# Design review: a minibinder against a DUF4336 protein

A leucine on one of the target's strands serves a binder in two ways: its backbone pairs with a binder strand, while its side chain meets hydrophobic residues from two binder helices. The target is a bacterial DUF4336 domain-containing protein, possibly a single domain of it, and the binder has 68 residues.

Target sequence: MPAVRLYHPLNTLKPFGDNIWIADGGEIRMAFPLGVKIPFSTRMTVVRLSDGGLWCHSPIAPTPELFAQIDALGEVRHLVSPNKIHYAHISAWQARYPQAVAWASKGVRERAAAQGIAVAFDDDLGDAAPSAWADDLAQMPFSGSRVMTETVFFHRASRTLILTDLIENFETARFPRGC

Starting binder: QSLIEYLKSLFRLPSVVNIDDVGDIMQAKIRELERVRDEYGIEELTPIIENLKKLLRQLADRFGLKIR

Co-folded model of the target and the binder:
Amino acid sequence: MPAVRLYHPLNTLKPFGDNIWIADGGEIRMAFPLGVKIPFSTRMTVVRLSDGGLWCHSPIAPTPELFAQIDALGEVRHLVSPNKIHYAHISAWQARYPQAVAWASKGVRERAAAQGIAVAFDDDLGDAAPSAWADDLAQMPFSGSRVMTETVFFHRASRTLILTDLIENFETARFPRGC
Amino acid sequence: QSLIEYLKSLFRLPSVVNIDDVGDIMQAKIRELERVRDEYGIEELTPIIENLKKLLRQLADRFGLKIR
């Protein structure tokens, strides 16, 4: 079976639909049982809201070139990252765009609080889209299991679903037969 | 390691997908997972398959998709 492919070109905005872009990044390595680390490709989704602001989902590791493309597109107003692995990337985007609101997915603040770690996120994702993007994006929480909690987004203008946490499905799988 | 890499590829859904395509893509993925589970006896795939079916049903209910 082929290994995970990276989706070149990397670190650049690619049009996906009306007012929606993706940017493909390098890999992240996910820890699985028995000390196995498996690489997965990363992807950021950027939506330009009807007010002209940018909504950035799952920001990838930034480069100066990606920042320049983002700046040419509009003002970054929202950073949405549902997972703990990408916290360091969120911090780099917050440093570049200090006026952007960083939104925590369900469970991220609770995990940080349980560890006694101060949470860097400015607000929390709820069950419904806030007024900040409700005209452009719908959202739906999905709680299929305790280990698969995510918020799904729908971008109305492009009819595009934005799915999160699909990589986490690997963390619940056990593949050996028997024992 | 090859089997692990193959199974990993089975769980990759497009993170960004047009709503008109998601039903067919998810159903094809679910069928492939069911085939692998049944062929190799990997019952650990059952809760993953059920979560994907639940997600697809919730998407269909919320966004008016037709699910076969």

All structures and binding outcomes here are computed predictions, with no affinity measurements behind them.

That leucine is target L161. In the starting design, binder S15, V17 and I19 form backbone hydrogen bonds with target L163, L161 and R159, respectively. Binder helix 3 lies across target M140, F142 and G144, and helix 1 reaches target I38 and F170. Each step makes substitutions in the template, the best design so far, and is compared with it.

## Step 1: I42->L/Q58->K

I42->L/Q58->K leaves predicted binding basically where it is, so the template stays. Binder position 42, in a loop, has no stable target contact with either side chain. In helix 3, K58 rests against target M140 and F142 as glutamine does, probably through the methylene groups both share.

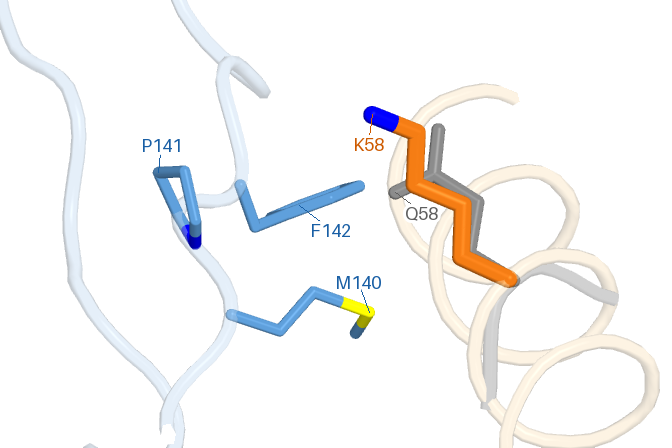
Binder Q58->K beside target M140, P141 and F142, with the old side chain gray, the new one orange and target residues blue. Here and below, any dashes link polar atoms that lie close in one sampled model; only those that persist from model to model count as bonds in the text.

## Step 2: Q58->M

Variant Q58->M has a predicted affinity similar to the template's and is not kept. Methionine covers the same target M140 and F142, and binder N51 gains a hydrogen bond to the backbone of target G144. Extra hydrophobicity at position 58 appears to offer little.

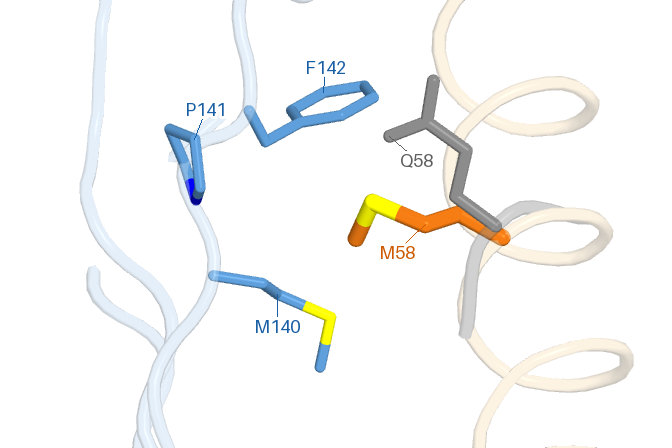
Binder Q58->M with target M140, P141 and F142.

## Step 3: I48->V/N51->L/F63->V

With I48->V/N51->L/F63->V on the binder, predicted binding falls far below the template's, and the variant is dropped. In a shifted pose, binder V48 picks up target F170 and F175, while L51 adds target M148 and F170 to its G144 contact. Farther along helix 3, position 63 trades target F154 and L161 for M140, and binder K54 stops packing against target F142. Losing the large ring plausibly outweighs the new contacts, though no substitution is tested alone.

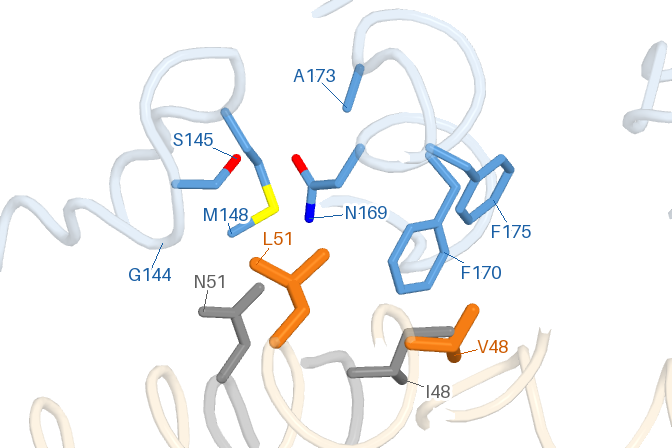
Binder N51->L and I48->V near target G144, M148, F170 and F175.

## Step 4: Q58->A/L59->N

Q58->A/L59->N pushes predicted binding sharply downward and is discarded. The variant cannot be placed reliably on the target. In the template, binder Q58 touches target M140 and F142, and L59 sits against target M140 and L161. Asparagine would bring a polar amide into this oily patch, a likely penalty to which the shorter side chain at 58 may add.

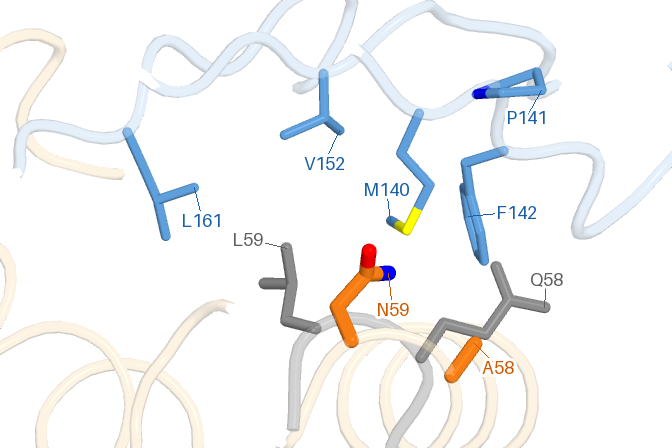
Binder L59->N and Q58->A laid onto the template's pose, with target M140, F142, V152 and L161.

## Step 5: F11->M/N51->I

Variant F11->M/N51->I has higher predicted affinity and becomes the template. In helix 1, binder position 11 moves from target F170 to F175. In helix 3, N51 touches only target G144, whereas I51 also reaches F142 and I167, nonpolar neighbors that should suit a hydrocarbon better than an amide. The pose shifts too, with binder F63 gaining target M140 and binder V16 losing target T45. The gain belongs to the pair.

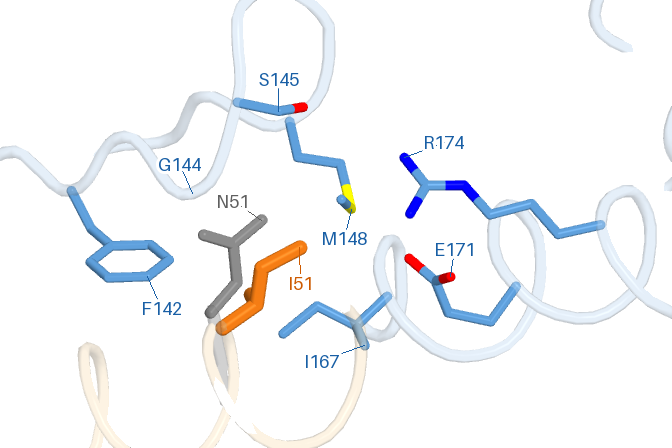
Binder N51->I among target F142, G144, M148 and I167.

## Step 6: Q1->I/L13->Y

With Q1->I/L13->Y on the binder, predicted binding is flat, and the template stands. Binder position 1 has no lasting contact either way. Loop residue L13 only grazes target I167, while Y13 lies against target L163 and L166 and hydrogen bonds to the backbone of T164 and L166. Binder S15, however, loses its bond to target R43, and F63 leaves target M140, so gains and losses may cancel.

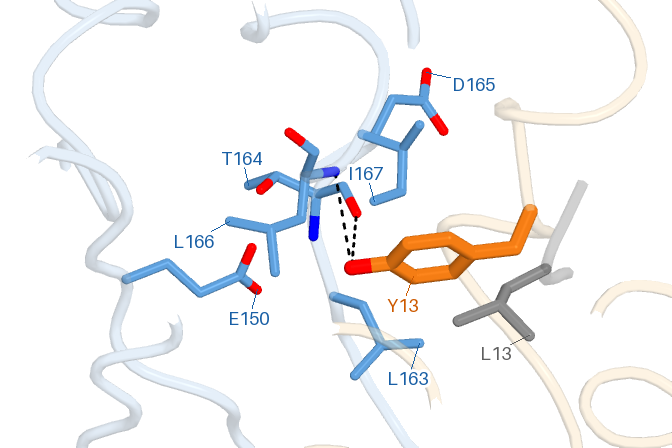
Binder L13->Y with target L163, T164, L166 and I167.

## Step 7: L59->M

L59->M pushes predicted binding upward and is carried forward. This helix 3 position keeps target L161 and gives up M140. Elsewhere, binder K8 and V16 gain target I167 and T160, respectively, and binder I48 loses target F175. Unbranched, flexible methionine may settle more comfortably against the target strand, but the contacts alone do not explain the improvement.

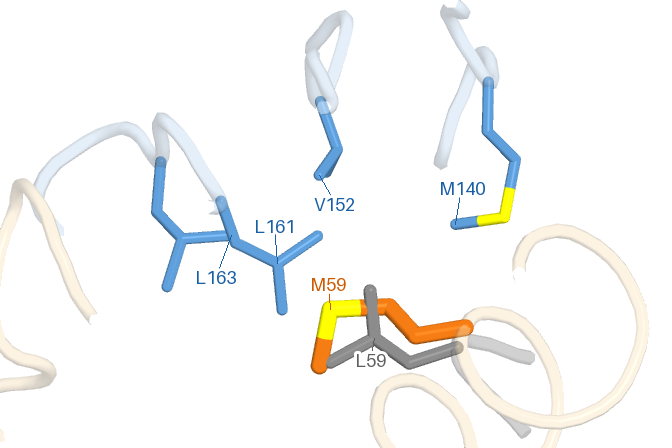
Binder L59->M with target M140, V152, L161 and L163.

## Step 8: L3->M/L13->K/F63->M

Variant L3->M/L13->K/F63->M has far lower predicted affinity than the template and is set aside. Binder position 3 loses target C179. K13 exchanges leucine's packing with target L163 and L166 for a salt bridge to E150 and contact with I167. Binder F63 spans target A138, Q139, M140, F154 and L161, of which methionine retains only M140 and L161. Hydrophobic packing thins in several places, and any of them could contribute.

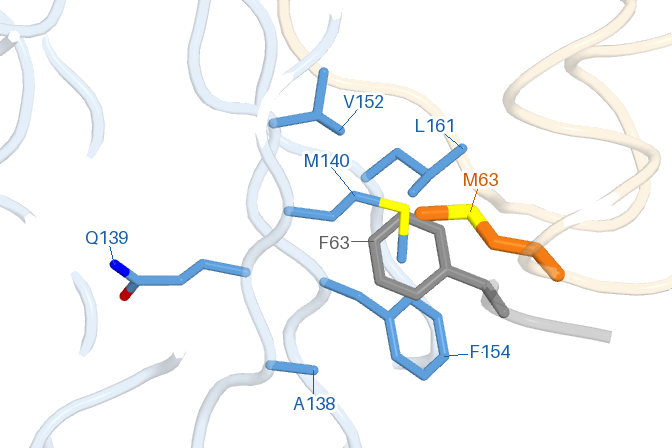
Binder F63->M with target A138, Q139, M140, F154 and L161.

## Step 9: K8->R/S15->A/K54->S

With K8->R/S15->A/K54->S on the binder, modelled binding holds level, and nothing is adopted. Binder R8 leaves target I167 and only brushes I38 and T172. A15 loses serine's hydrogen bond to target R43 but keeps the backbone pairing with L163. Binder S54 scarcely reaches target F142 and lacks lysine's bond to the S143 backbone. These side-chain hydrogen bonds seem dispensable, at least in this combination.

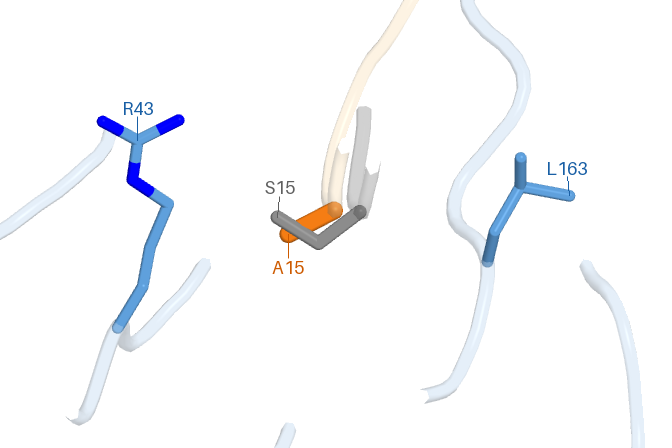
Binder S15->A beside target R43 and L163.

## Step 10: L55->M

L55->M does basically nothing to predicted binding, so leucine stays. Both side chains meet target F142 from helix 3. Binder R12 gains a salt bridge to target E168 and M59 regains target M140, while helix 1 sheds contacts with target I167, F170 and F175. Methionine appears to be an adequate stand-in.

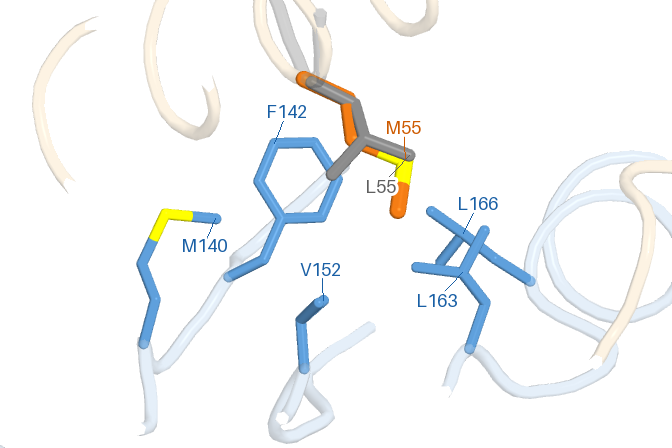
Binder L55->M with target M140, F142 and L166.

## Step 11: Q58->N

Variant Q58->N is similar to the template in predicted affinity and is not retained. The shorter amide keeps target M140 but no longer reaches F142. Together with the lysine and methionine results, this suggests that binder position 58 is permissive despite touching the target.

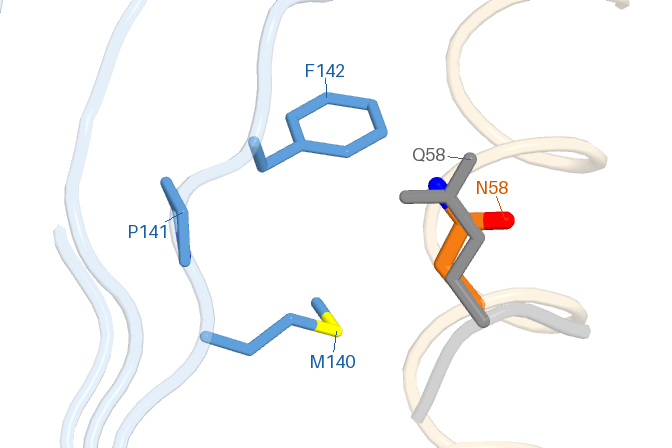
Binder Q58->N beside target M140, P141 and F142.

## Step 12: M11->I/V16->A/I51->T

With M11->I/V16->A/I51->T on the binder, predicted binding is about unchanged, and the template remains. Binder I11 keeps target F170 and loses F175. On the binder strand, V16 touches target F16, I22, T45 and T160, while alanine reaches only F16. Binder T51 holds target F142 and swaps G144 for F170. Threonine's branched shape may partly mimic isoleucine, but the contacts do not show why the lost packing costs so little.

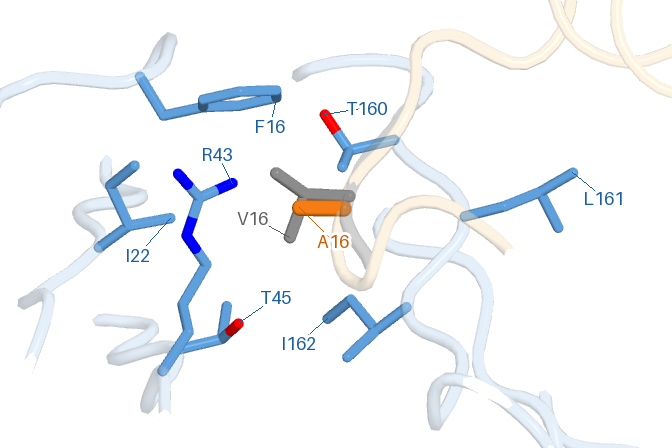
Binder V16->A with target F16, I22, T45 and T160.

## Step 13: V17->D/I51->F/F63->S

V17->D/I51->F/F63->S drives predicted binding steeply downward and is rejected. No dependable pose emerges, so any explanation rests on the template. There, binder V17 and F63 both touch target L161: aspartate would put a charge beside that leucine, and serine would uncover it. Phenylalanine at binder position 51 might also crowd target F142 and G144. These effects cannot be separated.

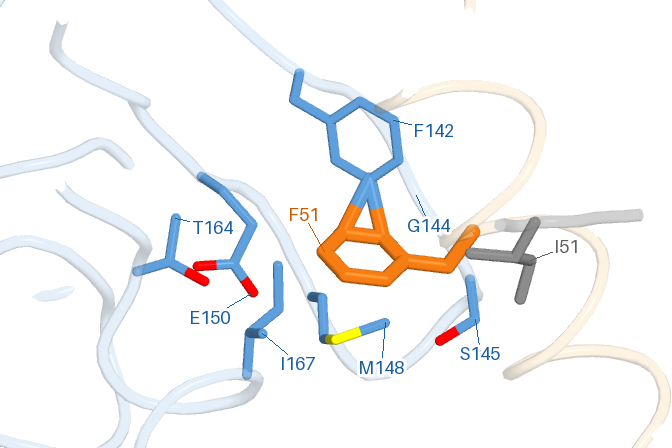
Binder I51->F with target F142, G144, M148 and I167.

## Step 14: M59->L/F63->M

Variant M59->L/F63->M has lower predicted affinity, so the template keeps both residues. Binder L59 touches target M140 as well as L161, while M63 loses target L161 and gains V152. Neighboring binder R62 loses its hydrogen bonds to the backbone of target D127 and Q139. Because this variant undoes the favorable substitution of step 7, the decline cannot be assigned to position 63 alone.

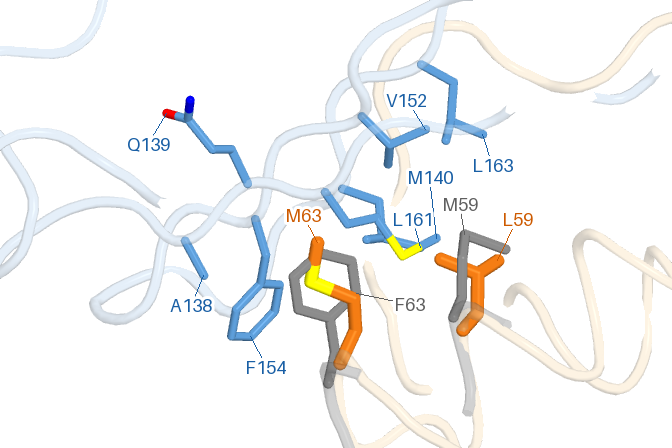
Binder F63->M and M59->L with target M140, V152, F154 and L161.

## Step 15: K8->M/N18->H/V22->A

With K8->M/N18->H/V22->A on the binder, predicted binding is up, and all three enter the template. In helix 1, M8 meets target I38 instead of I167. On the strand, H18 lies against target R159, which asparagine only skims. In helix 2, A22 nearly lets go of target L161. Binder I51 and L52 also gain target F170, while L7 loses target F175. An uncharged chain beside isoleucine and a ring against arginine are both plausible benefits, but neither is isolated.

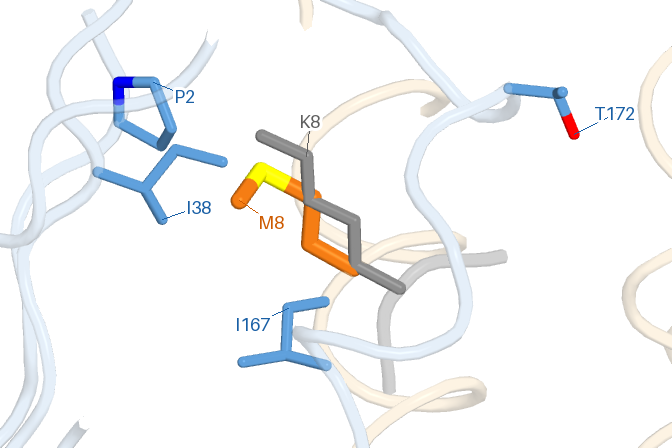
Binder K8->M with target P2, I38, I167 and T172.

## Step 16: I51->V

I51->V moves predicted binding basically nowhere, and isoleucine stays. Valine, one carbon smaller, keeps target F142 and G144 but loses F170. A compact branched side chain seems sufficient at this point on helix 3.

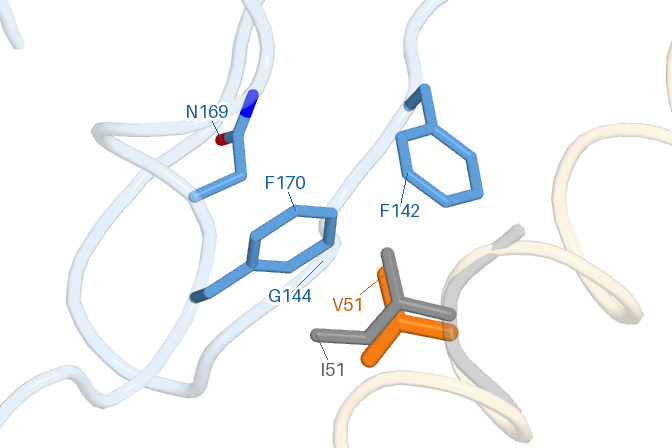
Binder I51->V beside target F142, G144 and F170.

## Step 17: E44->T

Variant E44->T roughly matches the template in computed affinity and is not adopted. Near the start of helix 3, glutamate hardly reaches target F175, whereas threonine rests on P176. Binder L45 loses target F175 and F63 gains target V152. The result looks like an even exchange at the rim of the interface.

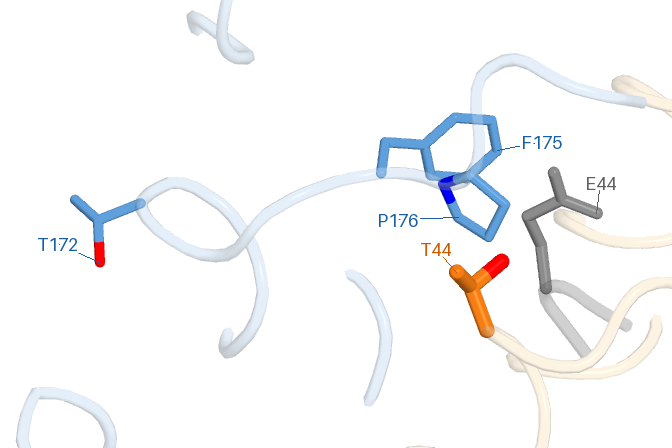
Binder E44->T with target T172, F175 and P176.

## Step 18: L55->V

With L55->V on the binder, predicted binding is down, and the template keeps leucine. Valine touches the same target F142 and L166, but binder S15 loses its bond to target R43 and L52 leaves target F170. Since methionine is tolerated here, valine may be too short to pack as well, or its beta branch may suit the helix poorly.

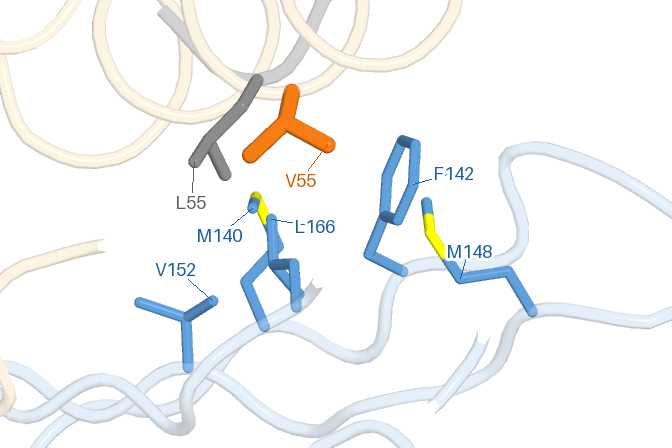
Binder L55->V with target F142, M148, V152 and L166.

## The resulting design

The best design comes from step 15 and carries K8->M/F11->M/N18->H/V22->A/N51->I/L59->M. Its predicted binding is far better than the starting design's, and its interface is modelled with confidence.

Final binder: QSLIEYLMSLMRLPSVVHIDDAGDIMQAKIRELERVRDEYGIEELTPIIEILKKLLRQMADRFGLKIR

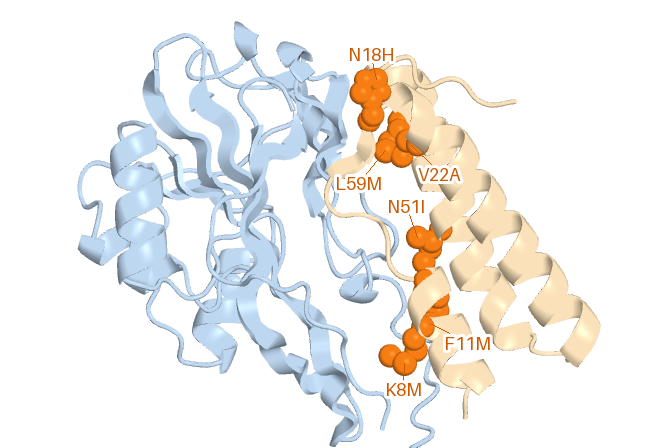
The whole final complex, with the target pale blue, the binder pale orange and side chains that differ from the start as orange spheres.

## What this target wants

The predictions favor a paired strand flanked by hydrophobic helices. Binder S15, V17 and I19 supply backbone hydrogen bonds to target L163, L161 and R159. Binder D20 and R12 add salt bridges to target R159 and D165, though neither is tested by substitution.

Helix 3 supplies much of the packing. Against target F142, the predictions favor isoleucine or valine at binder position 51, and leucine or methionine at 55. Around target L161, they favor methionine over leucine at 59, and keeping phenylalanine at 63. Every variant lacking that ring fares worse, although each carries other substitutions. Binder M8, M11, H18 and A22 are likewise supported only in combination.

Binder positions 44 and 58 tolerate change, as do 15, 16 and 54 in the combinations tried, and added contacts alone do not ensure a predicted gain. The predictions argue against valine at 55 and, less directly, against a smaller side chain at 63 or polar residues at 17, 59 and 63, where the binder covers target L161.